Client: A loop valine ringed by nanobody side chains marks this site on the target, a competence protein from Allobacillus.

The target is: MTSRSIQKIQHYTINAKTLMICPDVDPHQCLIYEGEDLYLCESTSFDIVDQSCMSRGTTLDGRRQAVKSILENKHKPPIPIDTEKGLIFMPTKIMRDIECAWISYNHLHTVNAHPDDPSISNITFANGITYEALVSKKQLTKQIVMAGHVFGHFKKGSFLG

The starting nanobody is: QVQLVESGGGLVQAGGSLRLSCAASGFTFSSRSMAWYRQAPGKQRELVAAIESARITIYADFVKGRFTISRGNAKNTVYLQMNSLSVEDTAVYYCATKLPDEDGDTSSYWGQGTQVTVSS

Predicted structure:
């Protein structure tokens, strides 16, 4: 059993170590998994991701619209935060749902269905740590495929043929 | 039907201890994240402790090693052992969890709360 003391913060910007952003039981704040660190951010998941997009020059909604044009108008598209660093985040719900969680595509290693409840996934990041995600393996696999398409599209200029 | 029922609150002198219990029913308990929150008069509800899985416990900074969260899966119960209590710990303590539904929505479930009052 690993015991962690959580730090409360007012603001968070997604970075290369960010694994997952999960609304808390009170969804006006979020648990943020960053490497081996854990924060409690006093913002909704939408606001955290939108601020992370805006710190890089556009809004979350603007990025959503750009990705929808690539992906046949999917209404839960993964969002490129920083494609050079591989920061693409996959939503578990529509982005304006206060219960929407965000999972890093770049860091995600494995996804397994929870043995007792198929609406839940056990996910493992490249750091070897396993978490529960409140999203089915089927749904998360669709997100992974879409994120791969988004990643390839935005890396196209540095890819030779 | 999901139900969370807290017990174990009461009046205690500063420096004393209490053990809170939260009996859970209506869902598969053994793998679920469970949390304790508290709300003092005039303040917003705040996280106290969470148990995410068999591997991870989480504590708010103000706990400072005084509280321990644990679970008894055979009894479908989560516990909060509170030691070295101070007046500032006076609050209603709530047990809470999140569960997905079949439609992919997520709902938060809260118990009714149990009052903890610490006298000086």

How are its mutants judged?

Consultant: Structures and outcomes alike are computed, so each verdict reflects a predicted interface and no measurement. Each mutant is compared with the current lead, the best design so far. Numbering is sequential along each chain, without an antibody scheme.

Client: What does glycine in place of Arg55 do in the binder's CDR2?

Consultant: It is predicted to be beneficial and becomes the current lead. Arginine makes a backbone hydrogen bond with target Thr2, whereas glycine only grazes target Met1. Other contacts disappear too, so the contacts don't explain the gain. Glycine may let the loop turn more easily.

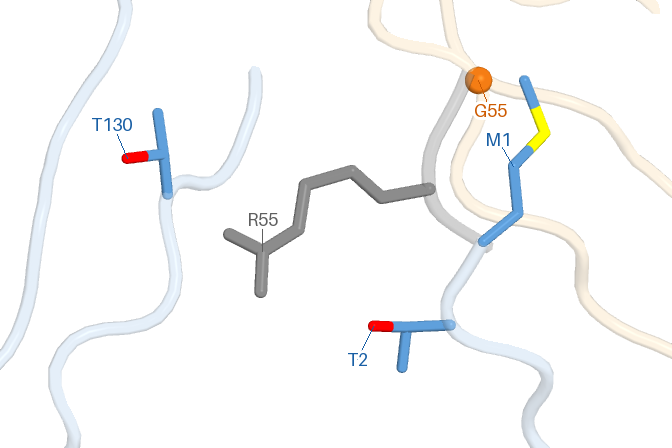
Glycine in place of Arg55 near target Met1, Thr2 and Thr130, with the old residue gray, the new orange and the target blue. Throughout, dashed lines are the polar contacts of just the one model drawn; the text counts only contacts that most of the models share.

Client: And asparagine in place of Ser31, in CDR1?

Consultant: That mutant scores far below the current lead. Serine rests against target His114. Asparagine hardly reaches it, and binder Ser33 loses a hydrogen bond to target Glu132, suggesting that the larger side chain unsettles the loop.

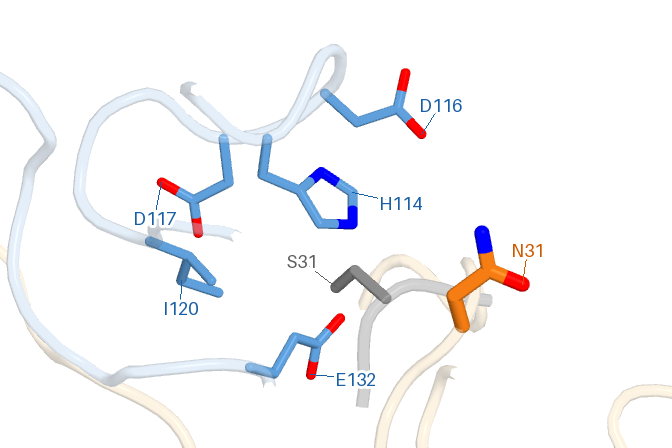
Asparagine in place of Ser31, with target His114 and Glu132.

Client: What about asparagine in place of Arg32, next door?

Consultant: The modelled interface deteriorates sharply. Arginine forms a salt bridge with target Glu132 and lies against target Ile120 and Leu134. Short, uncharged asparagine retains only a faint touch on Ile120, so both reach and charge probably matter.

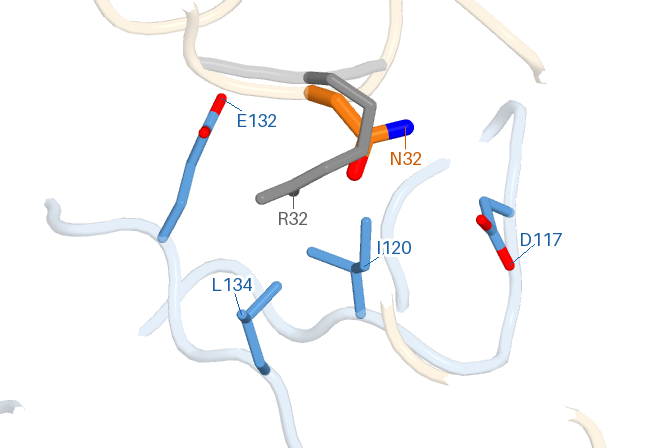
Asparagine in place of Arg32, with target Ile120, Glu132 and Leu134.

Client: How does histidine in place of Ser31 fare?

Consultant: It is predicted to be strongly deleterious. Histidine keeps the contact with target His114 and hydrogen-bonds to target Asp116, but binder Ser30 loses its own bond to that aspartate. Taken with the asparagine result, this suggests position 31 needs a small residue.

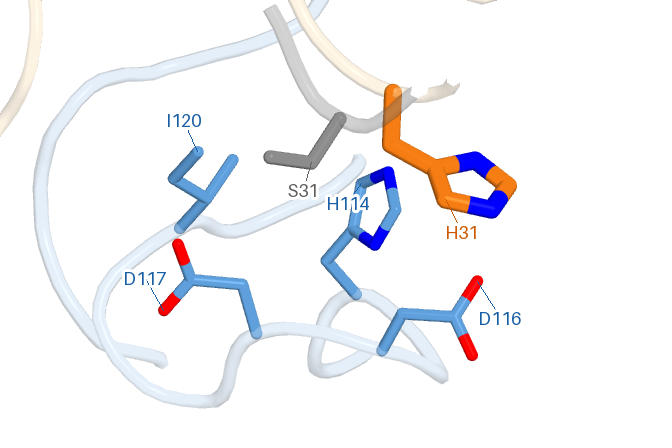
Histidine in place of Ser31, with target His114 and Asp116.

Client: In CDR3, what comes of glutamine in place of Pro100?

Consultant: The modelled interface improves, and the mutation is kept. Proline sits against target Ile120 and Leu134. Glutamine holds on to Leu134 and adds a hydrogen bond to the backbone of target Ser119, which proline's ring cannot make. Binder Asp105 also no longer sits near the like-charged target Asp97. Either change could help.

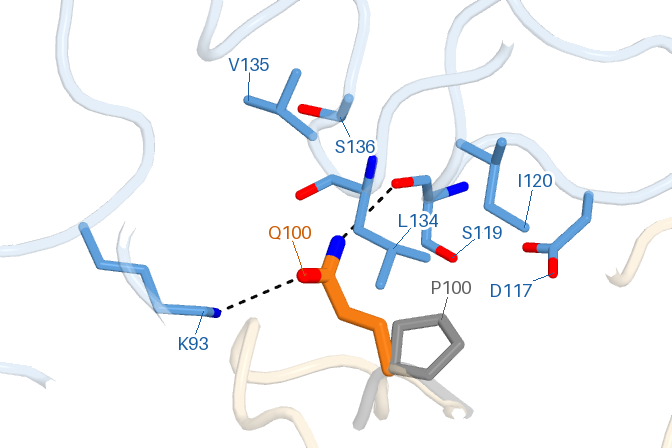
Glutamine in place of Pro100, with target Ser119, Ile120 and Leu134.

Client: And asparagine in place of Ile56, in CDR2?

Consultant: This mutant is predicted to bind more tightly and takes over as the current lead. Isoleucine simply leans on target Thr2. Asparagine hydrogen-bonds to that residue's side chain and backbone, and to the backbone of target Thr130. An amide seems well suited to bridging these two strands.

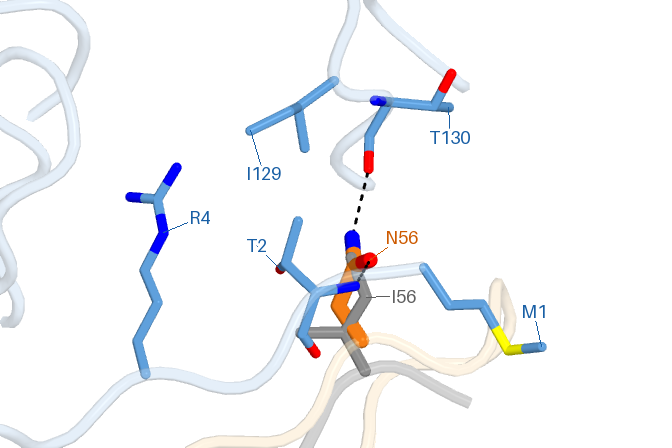
Asparagine in place of Ile56, with target Thr2 and Thr130.

Client: What about serine in place of Thr106, in CDR3?

Consultant: It is predicted to be neutral, so threonine stays. Both residues hydrogen-bond to target Lys93 and contact target Glu99, which suggests threonine's methyl group adds little.

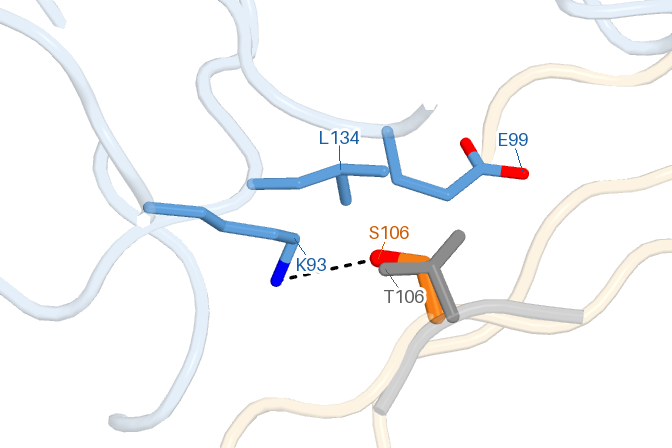
Serine in place of Thr106, with target Lys93 and Glu99.

Client: Suppose each CDR changes: arginine in place of Ser33, histidine in place of Tyr59 and arginine in place of Gly104?

Consultant: Together they score about level with the current lead, and none is kept. Arg33 trades hydrogen bonds with target Glu132 for one with target Tyr33. His59 preserves the backbone pairing with target Arg4 and Ile6, while Arg104 gives up the backbone bond to target Lys93. Elsewhere, bonds to target Ser5 and Ser136 appear as others vanish. Gains may offset losses, but the individual effects can't be separated.

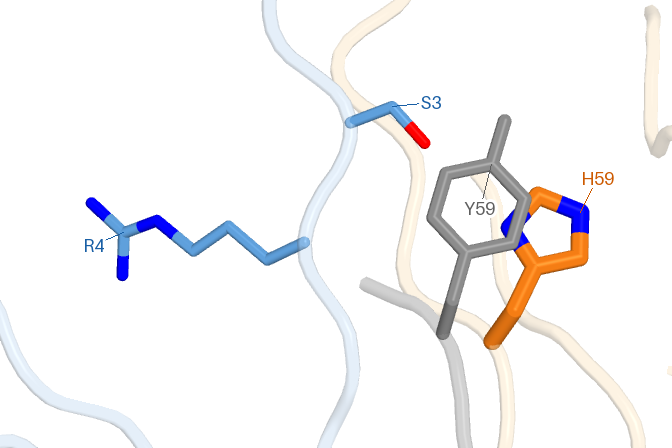
Histidine in place of Tyr59, with target Ser3 and Arg4.

Client: What does arginine in place of Glu52 do in CDR2?

Consultant: It is predicted to bind much more weakly. Glutamate hydrogen-bonds to target Tyr33. Arginine lies against target Tyr131 instead, and binder Asn56 loses bonds to target Thr2 and Thr130. The longer, oppositely charged side chain may disturb that neighboring network.

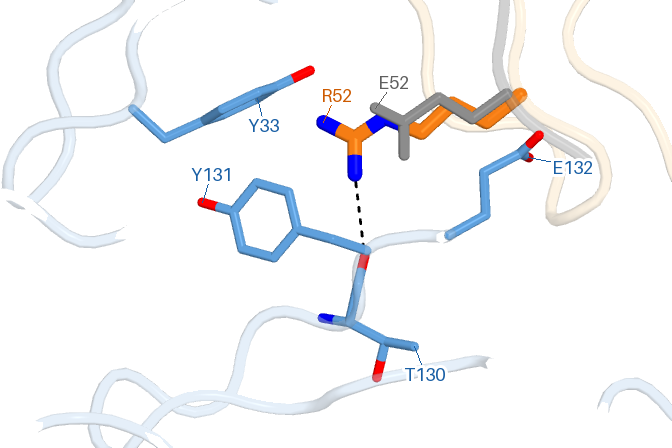
Arginine in place of Glu52, with target Tyr33, Thr130 and Tyr131.

Client: How about arginine in place of Thr57 in CDR2, with serine in place of both Glu102 and Asp103 in CDR3?

Consultant: The combination scores above the current lead, and all three mutations carry forward. Arg57 keeps the backbone pairing with target Thr2 and Arg4, and rests against target Ser3, to which threonine hydrogen-bonds. Binder Arg32 gains contact with target Leu134, and binder Ala54 with target Thr130. Positions 102 and 103 have no stable partner before or after, though removing their negative charges could matter. No single mutation can take the credit.

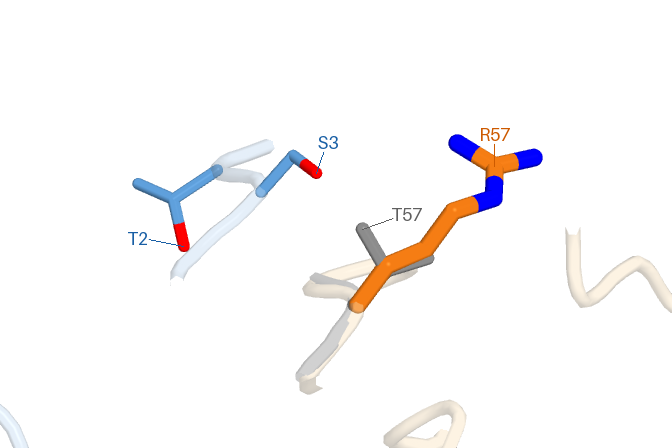
Arginine in place of Thr57, with target Thr2 and Ser3.

Client: And arginine in place of Thr106?

Consultant: The modelled interface deteriorates greatly. Arginine reaches the backbones of target Glu99 and Leu134, but replaces the hydrogen bond to target Lys93 with a positive charge beside that lysine. Binder Gln100 also loses a bond to Lys93. Repulsion plausibly outweighs the new contacts, whereas threonine and serine both offer the lysine a hydroxyl.

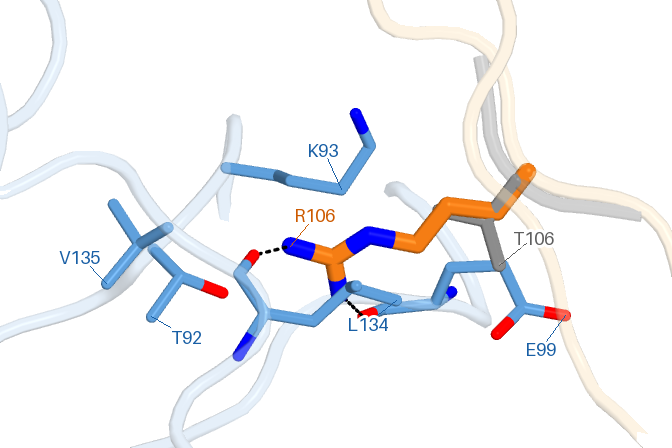
Arginine in place of Thr106, with target Lys93, Glu99 and Leu134.

Client: What happens with glutamate in place of Asn56?

Consultant: It is predicted to be deleterious. Glutamate gains a salt bridge with target Arg4 but forfeits the hydrogen bonds to target Thr2 and Thr130. Isoleucine lacks those too, which supports their being the source of asparagine's advantage.

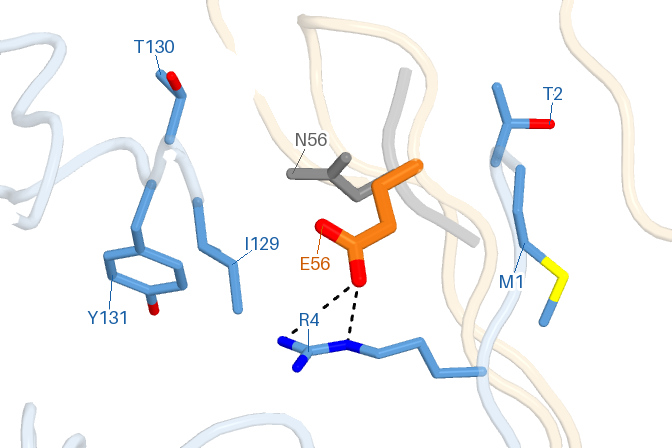
Glutamate in place of Asn56, with target Thr2, Arg4 and Thr130.

Client: How does asparagine in place of Gly104 compare?

Consultant: It scores about the same, and glycine stays. The backbone bond to target Lys93 persists, and asparagine adds hydrogen bonds to target Thr92, Lys93 and Gln139. These bring no evident benefit, perhaps because they merely replace bonds to water.

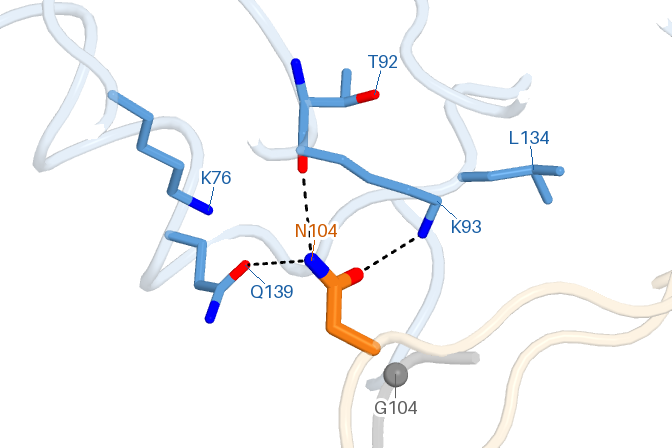
Asparagine in place of Gly104, with target Thr92, Lys93 and Gln139.

Client: What about phenylalanine in place of Glu52 and serine in place of Asn56, plus leucine in place of Thr97 in CDR3?

Consultant: That mutant falls far below the current lead. The nanobody shifts on the target, and Phe52 meets target Ile120 instead of bonding to target Tyr33. Ser56 loses asparagine's bridge, and Leu97 loses threonine's light touch on target Val25. The salt bridge from binder Arg32 to target Glu132 also breaks. The blame can't be assigned to one mutation.

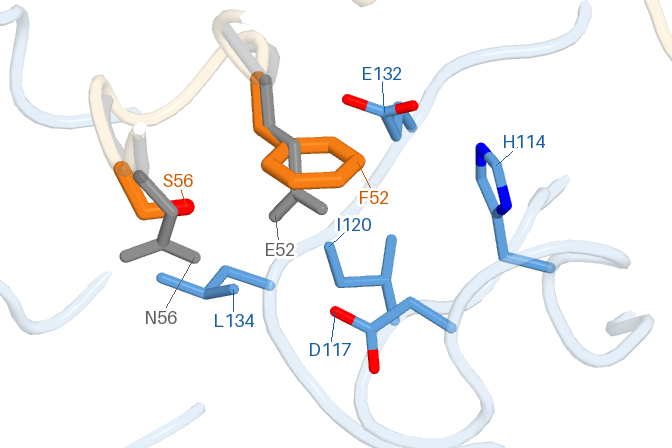
Serine in place of Asn56 and phenylalanine in place of Glu52, with target His114, Ile120 and Glu132 and the old binder overlaid on the new pose.

Client: And alanine in place of Arg57?

Consultant: It is predicted to bind more weakly. Backbone pairing with target Thr2 and Arg4 survives, but the contact with target Ser3 goes. Binder Arg32 loses its salt bridge, and binder Glu52 leaves target Tyr33 and sits near the like-charged target Glu132. A side chain larger than alanine may help seat CDR2, though this doesn't show that arginine alone beats threonine.

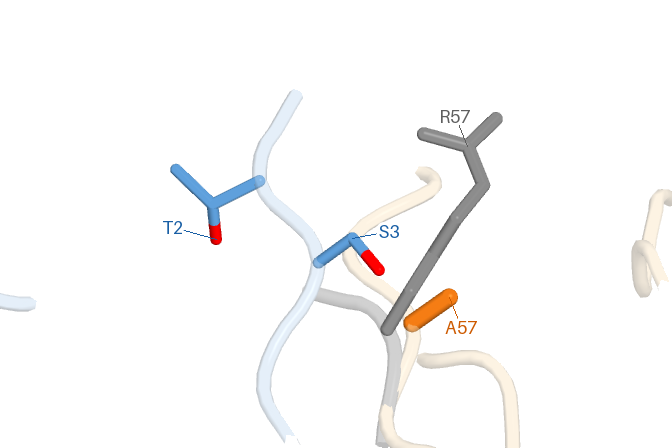
Alanine in place of Arg57, with target Thr2 and Ser3.

Client: Which design is best overall?

Consultant: The one with glycine in place of Arg55, asparagine in place of Ile56, arginine in place of Thr57, glutamine in place of Pro100, and serine in place of both Glu102 and Asp103. It scores far above the start, and its interface is predicted with confidence.

Its sequence is: QVQLVESGGGLVQAGGSLRLSCAASGFTFSSRSMAWYRQAPGKQRELVAAIESAGNRIYADFVKGRFTISRGNAKNTVYLQMNSLSVEDTAVYYCATKLQDSSGDTSSYWGQGTQVTVSS

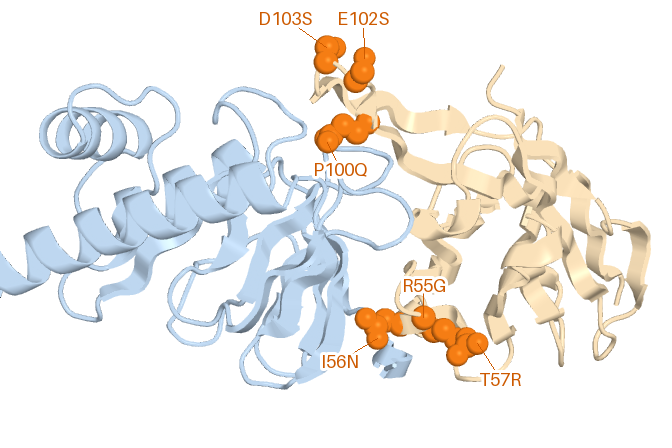
The whole final complex, with the target pale blue, the binder pale orange and side chains that differ from the start as orange spheres.

Client: So what does this target want from a binder?

Consultant: The predictions favor a CDR2 whose backbone at positions 57 and 59 pairs with the target's N-terminal strand, with glycine at 55, asparagine at 56 bridging target Thr2 and Thr130, and glutamate at 52 facing target Tyr33. In CDR1 they favor a small serine at 31 and a long, positive arginine at 32 for target Glu132. In CDR3 they favor glutamine at 100 and a small hydroxyl side chain at 106 for target Lys93. Binder Tyr37, Ala96, Lys98, Ser108 and Trp110 surround the target's loop valine, Val25, though no mutant tests them.

They argue against enlarging residue 31, shortening residue 32, trimming 57 to alanine, or putting arginine at 52 or 106. New contacts are no guarantee of a better modelled interface, especially when they cost existing hydrogen bonds.